# Antibody variants against a bacterial mRNA interferase

The target is a bacterial mRNA interferase: MKQPEKIKQFDVWIADLNPPNGTEPGKVRPVVVIQTDLLNGFHPSTLICPISTNVFTKAEILRVNLGKNEAGLKVKSAILVDQVRAIDNRRLVKRLGVLSKTSKSKLMKNLKTILDLEY

The starting antibody Fv, numbered sequentially along each chain: VH: EVQLVQSGAEVKKPGESLKISCKGSGYTSDYYKIGWVRQMPGKGLEWMGIIFPDLNSIRYSPSFQGQVTISADKSITTAYLQWSSLKASDTAMYYCARIDLGKIPGAYDLWGQGTLVTVSS VL: DIVMTQTPLSSPVTLGQPASISCRSSQSLGDGNYFIFLSWLQQRPGQPPRLLIYEASNRASGVPDRFSGSGAGTDFTLKISRVEAEDVGVYYCMQATAYPYTFGGGTKVEIK

Modelled complex:
Amino acid sequence: MKQPEKIKQFDVWIADLNPPNGTEPGKVRPVVVIQTDLLNGFHPSTLICPISTNVFTKAEILRVNLGKNEAGLKVKSAILVDQVRAIDNRRLVKRLGVLSKTSKSKLMKNLKTILDLEY
Amino acid sequence: EVQLVQSGAEVKKPGESLKISCKGSGYTSDYYKIGWVRQMPGKGLEWMGIIFPDLNSIRYSPSFQGQVTISADKSITTAYLQWSSLKASDTAMYYCARIDLGKIPGAYDLWGQGTLVTVSS
Amino acid sequence: DIVMTQTPLSSPVTLGQPASISCRSSQSLGDGNYFIFLSWLQQRPGQPPRLLIYEASNRASGVPDRFSGSGAGTDFTLKISRVEAEDVGVYYCMQATAYPYTFGGGTKVEIK
Repeated sequence: MKQPEKIKQFDVWIADLNPPNGTEPGKVRPVVVIQTDLLNGFHPSTLICPISTNVFTKAEILRVNLGKNEAGLKVKSAILVDQVRAIDNRRLVKRLGVLSKTSKSKLMKNLKTILDLEY
Repeated sequence: EVQLVQSGAEVKKPGESLKISCKGSGYTSDYYKIGWVRQMPGKGLEWMGIIFPDLNSIRYSPSFQGQVTISADKSITTAYLQWSSLKASDTAMYYCARIDLGKIPGAYDLWGQGTLVTVSS
Repeated sequence: DIVMTQTPLSSPVTLGQPASISCRSSQSLGDGNYFIFLSWLQQRPGQPPRLLIYEASNRASGVPDRFSGSGAGTDFTLKISRVEAEDVGVYYCMQATAYPYTFGGGTKVEIK
């Protein structure tokens, strides 16, 4: 796939998350790409986690907190680690930036734990 | 310049069909939605539905589901609103409007001039 | 459906004086959402609607700074600091947080 901006793992994008069959409202929000770069640019869909301004610390394994200005974000936010989904690449509207090294590490650790990939 | 140009005013009789158009020009991206809005004479705005042409994704207001058909031809950047059988109560001004997902993703930032539809015996 | 309730229905204002328009939603528009998809539209007599304010408080391009928006959750306000003759028309709030998108009933601003 050839686009002005390439899809890369750990990039943050504005995305339109309207599912084709869903009754969910028209949601436009930031997402982080979790799909391996081995697939990015070749696969027509991308695995992502949504980003929300609802930042709760009670469920730390389910969230990665992001400060304002991280990855082009304007406000304090959190990655919703348990809300993994595949979206059509055309839903990725605009690249905002890339996660810090610290946030990348937290995200990968939390994903492995939630998906029981560590045992 | 970026604009939406709607087809001209229509005078129809009950039971007739109608398809009105909304042609966009000057767009810088393919990532937009086109909504249709009704305004009955002397009344407020009513959201009828929206299409995301790139994905051919369509949503209707419950009040208009089954009453109209929204469609688009992406190749000519045109959206359509269509009735199979008009009623006198369909007499209204109809606007199309755009959401540019890359610019202002949750608001109609561009409006057509309106198409007046008059349905009378 | 999210019901949008505007007050007042009519706002006659002396030229040069402020106007304030309220919009209340039946559900929170900002609970956990990254964007608050609340916008304000102006419709001058005989004209199509025009975007004034998006995301509750951001002015659209070309909109004078006498227009300001504020609010969060369920309560939103549009203010015109000094009403001019060209501000006559009907003002609508709209939410794009959930389908179906919904408009407020409108507020007519007129010079008395």

Nothing here has been measured; structures and effects on binding are all computed predictions.

## VH serine 57 to glutamate

What happens when a small polar side chain in CDR-H2 becomes longer and acidic?

Result: Predicted affinity rises sharply, and this variant becomes the running best. The starting design cannot be placed reliably on the target, whereas VH Glu57 forms a salt bridge with target Arg91 and rests against target Asn18, hydrogen-bonding to it. Glutamate's reach and charge probably help anchor the loop.

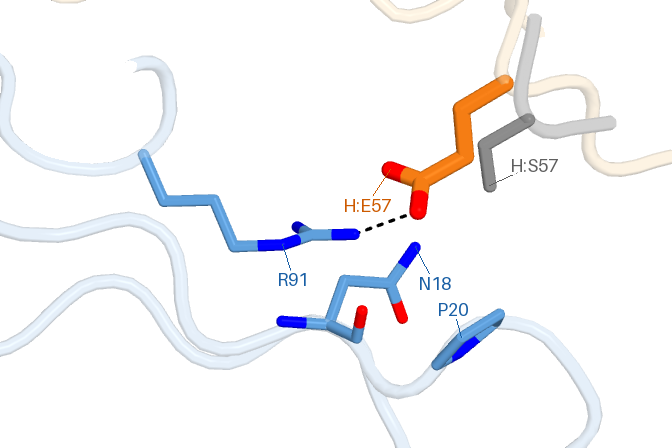
VH serine 57 to glutamate, with the old side chain gray, the new one orange, and target Asn18, Pro20 and Arg91 blue. These views use one predicted model apiece and draw its polar contacts as dashes; a bond that most other predictions lack is treated as absent in the text.

## VH tyrosine 31 to lysine and VL tyrosine 34 to glutamate

What if two aromatic residues give way to charged ones?

Result: The modelled interaction gets much weaker, and neither edit is kept. Previously, VH Tyr31 hydrogen-bonds to target Gln3 and touches Val93. VL Tyr34 nestles among target Pro30, Thr53, Leu73 and Val75, with a hydrogen bond to the Lys74 backbone. The variant has no dependable binding geometry. A carboxylate may suit that largely nonpolar patch poorly, although either edit could be responsible.

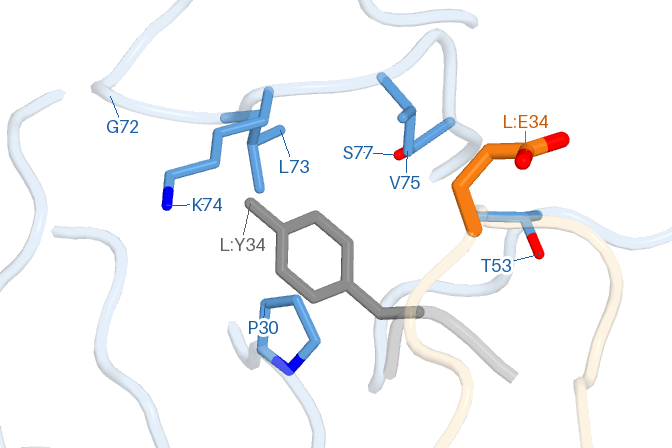
VL tyrosine 34 to glutamate, overlaid on the earlier pose beside target Pro30, Leu73, Lys74 and Val75.

## VL glycine 32 to leucine

How does CDR-L1 respond to a bulky side chain where it has none?

Result: This edit is predicted to weaken binding greatly, so the running best stands. The backbone of VL Gly32 hydrogen-bonds to target Ser52 and Thr53; with leucine, the antibody's placement becomes uncertain. Glycine's small size and flexibility probably permit that close approach.

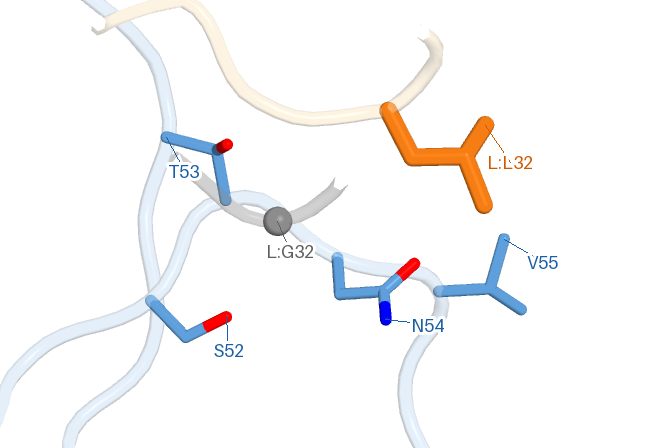
VL glycine 32 to leucine, overlaid on the earlier pose near target Ser52, Thr53 and Asn54.

## VH leucine 101 to methionine and VL tyrosine 34 to asparagine

What comes of pairing a more flexible CDR-H3 side chain with a smaller one in CDR-L1?

Result: Predicted affinity falls, and both edits are dropped. VH Met101 touches target Val93 as leucine does. VL Asn34 retains target Pro30 and Leu73 and gains a hydrogen bond to Ser77, but loses Thr53, Lys74 and Val75. Losing the ring is a plausible cause, though it is not isolated and several VH contacts also shift.

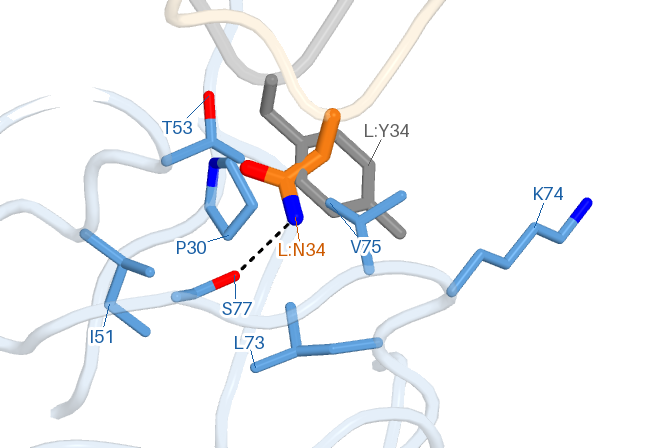
VL tyrosine 34 to asparagine, with target Pro30, Leu73, Val75 and Ser77.

## VH aspartate 54 to glutamate and VL asparagine 33 to aspartate

What follows from lengthening one acid and adding another?

Result: The pair is predicted to strengthen binding and joins the running best. In CDR-H2, VH Glu54 keeps its backbone hydrogen bond to target Arg90 and now lies against that residue, as does VH Tyr31. In CDR-L1, VL Asp33 keeps its backbone bond to target Thr53, leans on Lys27 and adds salt bridges to Lys27 and Arg29. Both packing and charge pairing may contribute.

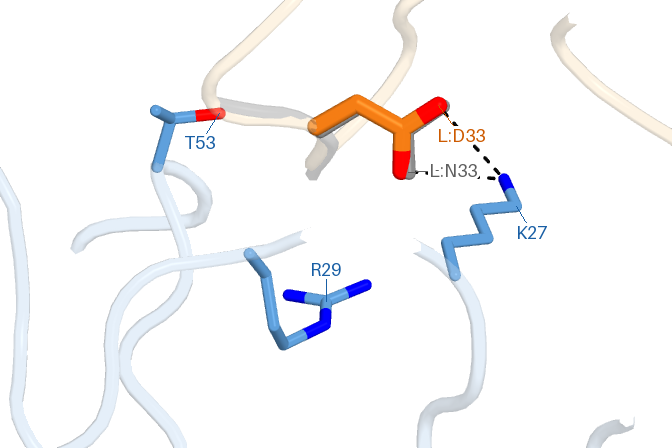
VL asparagine 33 to aspartate, with target Lys27, Arg29 and Thr53.

## VH glutamate 54 to valine

Does it matter whether this position is acidic or nonpolar?

Result: Predicted affinity hardly moves, and glutamate stays. VH Val54 loses the backbone hydrogen bond to target Arg90 but still presses against it, suggesting that neither the bond nor the charge is essential.

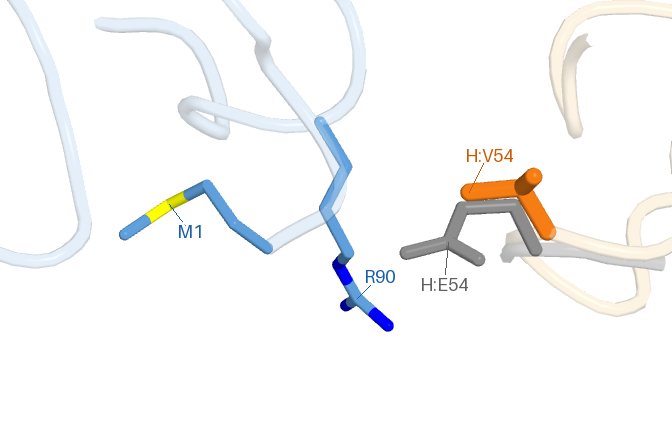
VH glutamate 54 to valine, with target Met1 and Arg90.

## VH tyrosine 31 to valine

What does a small branched side chain do in place of this CDR-H1 ring?

Result: The modelled interaction is about as strong as before, and the running best is unchanged. Tyrosine touches target Arg90 and Val93, while valine reaches only Val93. VH Lys74 also comes near the like-charged target Arg90. The ring appears dispensable.

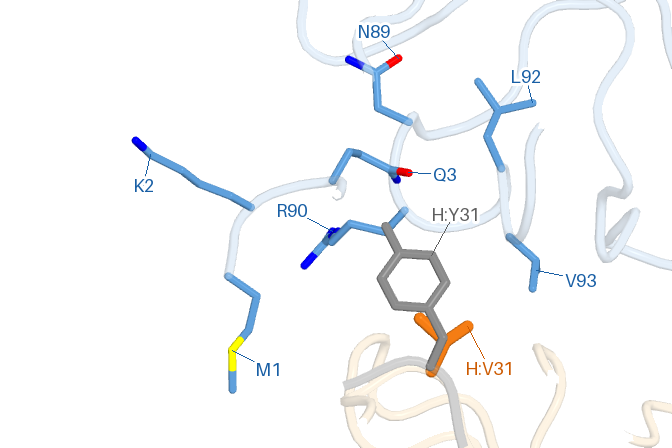
VH tyrosine 31 to valine, with target Gln3, Arg90 and Val93.

## VL aspartate 33 to asparagine

What if this acid returns to its original amide?

Result: Predicted binding holds roughly steady, and aspartate is retained. VL Asn33 touches and hydrogen-bonds to target Lys27, giving up both salt bridges and the backbone bond to Thr53. The new bond may compensate, so the salt bridges alone seem unlikely to explain the earlier paired gain.

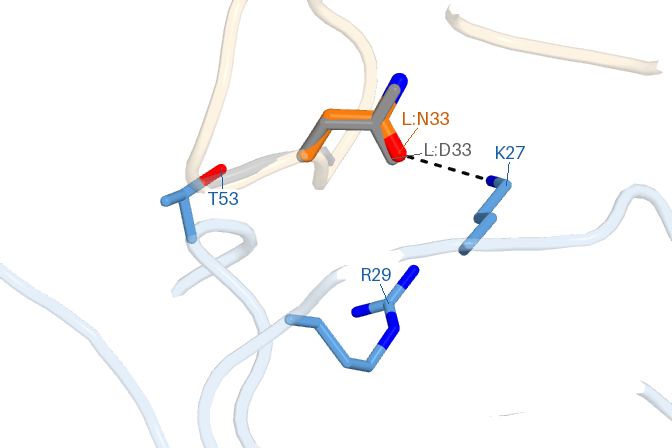
VL aspartate 33 to asparagine, with target Lys27, Arg29 and Thr53.

## VH tyrosine 31 to lysine

How does lysine fare here as a single edit?

Result: Predicted affinity rises, making this the running best. VH Lys31 keeps the contact with target Val93 and trades tyrosine's packing against Arg90 for a hydrogen bond to its backbone. Elsewhere, VL Tyr34 gains contact with target Ile14, and VL Phe37 with target Lys27. A long, flexible hydrogen-bond donor may supply what valine cannot. This also points to VL Glu34 as the trouble in the earlier pair, though the surrounding design has changed.

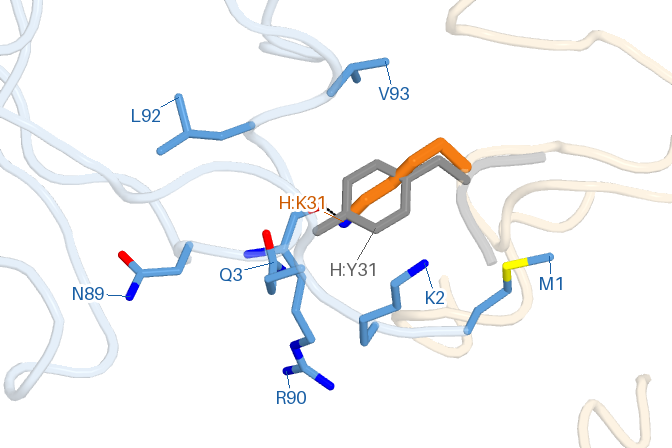
VH tyrosine 31 to lysine, with target Gln3, Arg90 and Val93.

## VH threonine 28 to glycine

What is the effect of removing a nearby CDR-H1 side chain?

Result: Little change in binding is predicted, and threonine remains. Both residues only graze target Met1, so there seems to be little to lose.

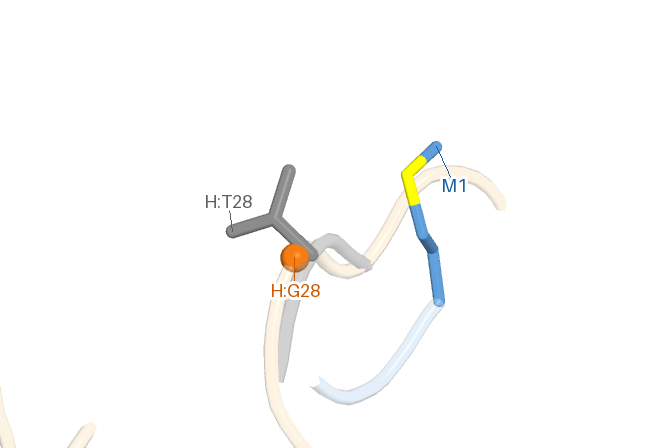
VH threonine 28 to glycine, with target Met1.

## VL aspartate 33 to glutamate and VL tyrosine 99 to asparagine

How does a longer acid in CDR-L1 combine with a smaller residue in CDR-L3?

Result: Computed affinity stays about level, and neither edit carries forward. VL Glu33 preserves the salt bridges to target Lys27 and Arg29 and the backbone bond to Thr53, but not the packing against Lys27. VL Asn99 loses tyrosine's contact with target Asn18. The recently gained contacts of VL Tyr34 and Phe37 also disappear, suggesting that all these lost contacts count for little.

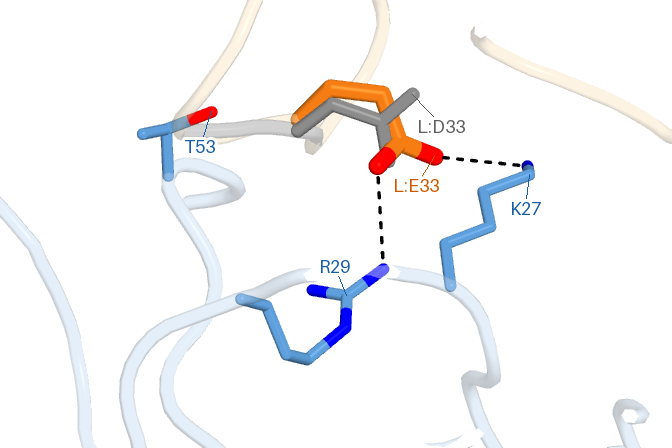
VL aspartate 33 to glutamate, with target Lys27, Arg29 and Thr53.

## VH threonine 28 to arginine

What about a long, positive side chain at this position?

Result: The edit leaves predicted affinity much the same and is not kept. Threonine brushes target Met1, whereas arginine finds no lasting partner, and VL Phe37 loses contact with target Val28. Like the glycine variant, this suggests a peripheral position.

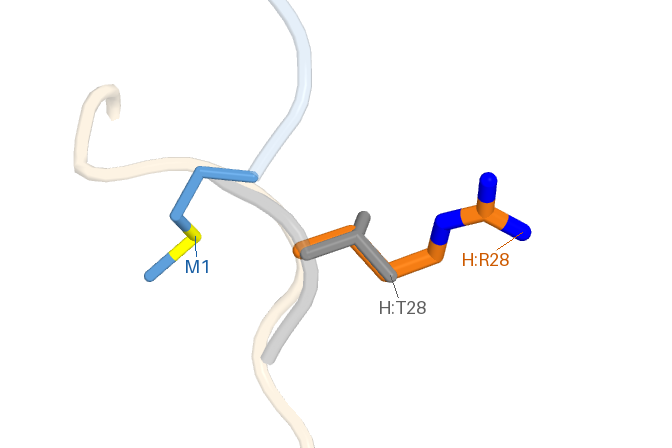
VH threonine 28 to arginine, with target Met1.

## VH leucine 101 to arginine

What happens when this nonpolar CDR-H3 residue becomes charged?

Result: Predicted affinity falls steeply, so leucine stays. VH Arg101 still touches target Val93, while adding packing and a salt bridge with Asp16 and a hydrogen bond to the Arg90 backbone. VH Glu54 gains a salt bridge to target Arg90, and VH Lys31 loses its bond to that residue's backbone. These contacts do not explain so large a fall; the cost of stripping water from arginine is one possibility.

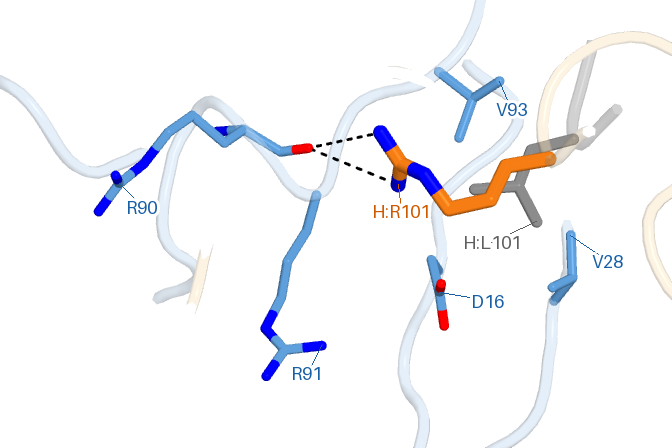
VH leucine 101 to arginine, with target Asp16, Arg90 and Val93.

## VL tyrosine 99 to phenylalanine

Does this ring's hydroxyl make a difference?

Result: The modelled interaction is essentially unchanged, and tyrosine is retained. Either ring rests on target Asn18, so the hydroxyl appears unnecessary. VL Tyr34 again loses target Ile14, and VL Phe37 loses target Lys27, without evident cost.

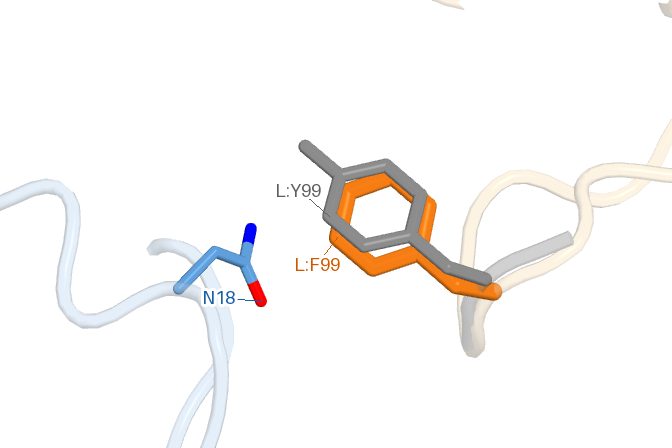
VL tyrosine 99 to phenylalanine, with target Asn18.

## VH Lys31, Glu54 and Glu57 with VL Asp33

The best design overall combines VH tyrosine 31 to lysine, VH aspartate 54 to glutamate, VH serine 57 to glutamate and VL asparagine 33 to aspartate. It is predicted to bind far more strongly than the start, with moderate confidence in the modelled interface.

Its sequence: VH: EVQLVQSGAEVKKPGESLKISCKGSGYTSDKYKIGWVRQMPGKGLEWMGIIFPELNEIRYSPSFQGQVTISADKSITTAYLQWSSLKASDTAMYYCARIDLGKIPGAYDLWGQGTLVTVSS VL: DIVMTQTPLSSPVTLGQPASISCRSSQSLGDGDYFIFLSWLQQRPGQPPRLLIYEASNRASGVPDRFSGSGAGTDFTLKISRVEAEDVGVYYCMQATAYPYTFGGGTKVEIK

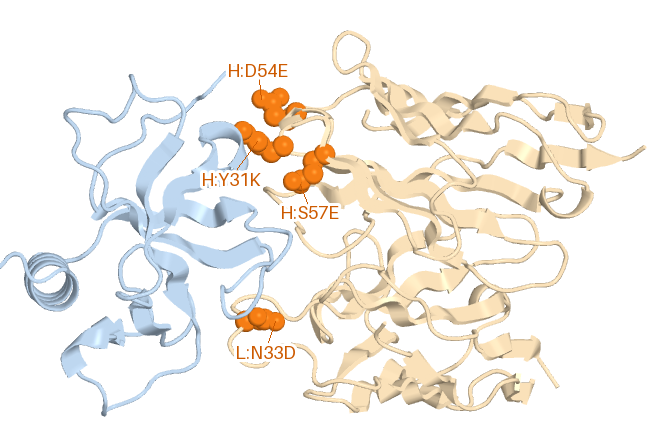
The final complex, with the target pale blue, the antibody pale orange and side chains that differ from the start as orange spheres.

What, then, does this target want from a binder? Around its helical Arg90 and Arg91, the predictions favor an acid at VH 57 to pair with target Arg91 and lysine at VH 31 to reach the target Arg90 backbone. Beside target Val93, they favor nonpolar leucine at VH 101. VH Lys33 also pairs with target Asp16, and VH Leu55 and VL Phe35 add packing, though none of these three is varied.

In CDR-L1, the predictions favor glycine at VL 32 for backbone bonding around target Thr53. They probably also favor tyrosine at VL 34 against target Pro30, Leu73 and Val75, although that evidence comes from paired edits. VH 28, VH 54, VL 33 and VL 99 appear more tolerant.

The changes to avoid, on these predictions, are bulk at VL 32, arginine at VH 101 despite its extra contacts, and probably a smaller polar or acidic residue at VL 34.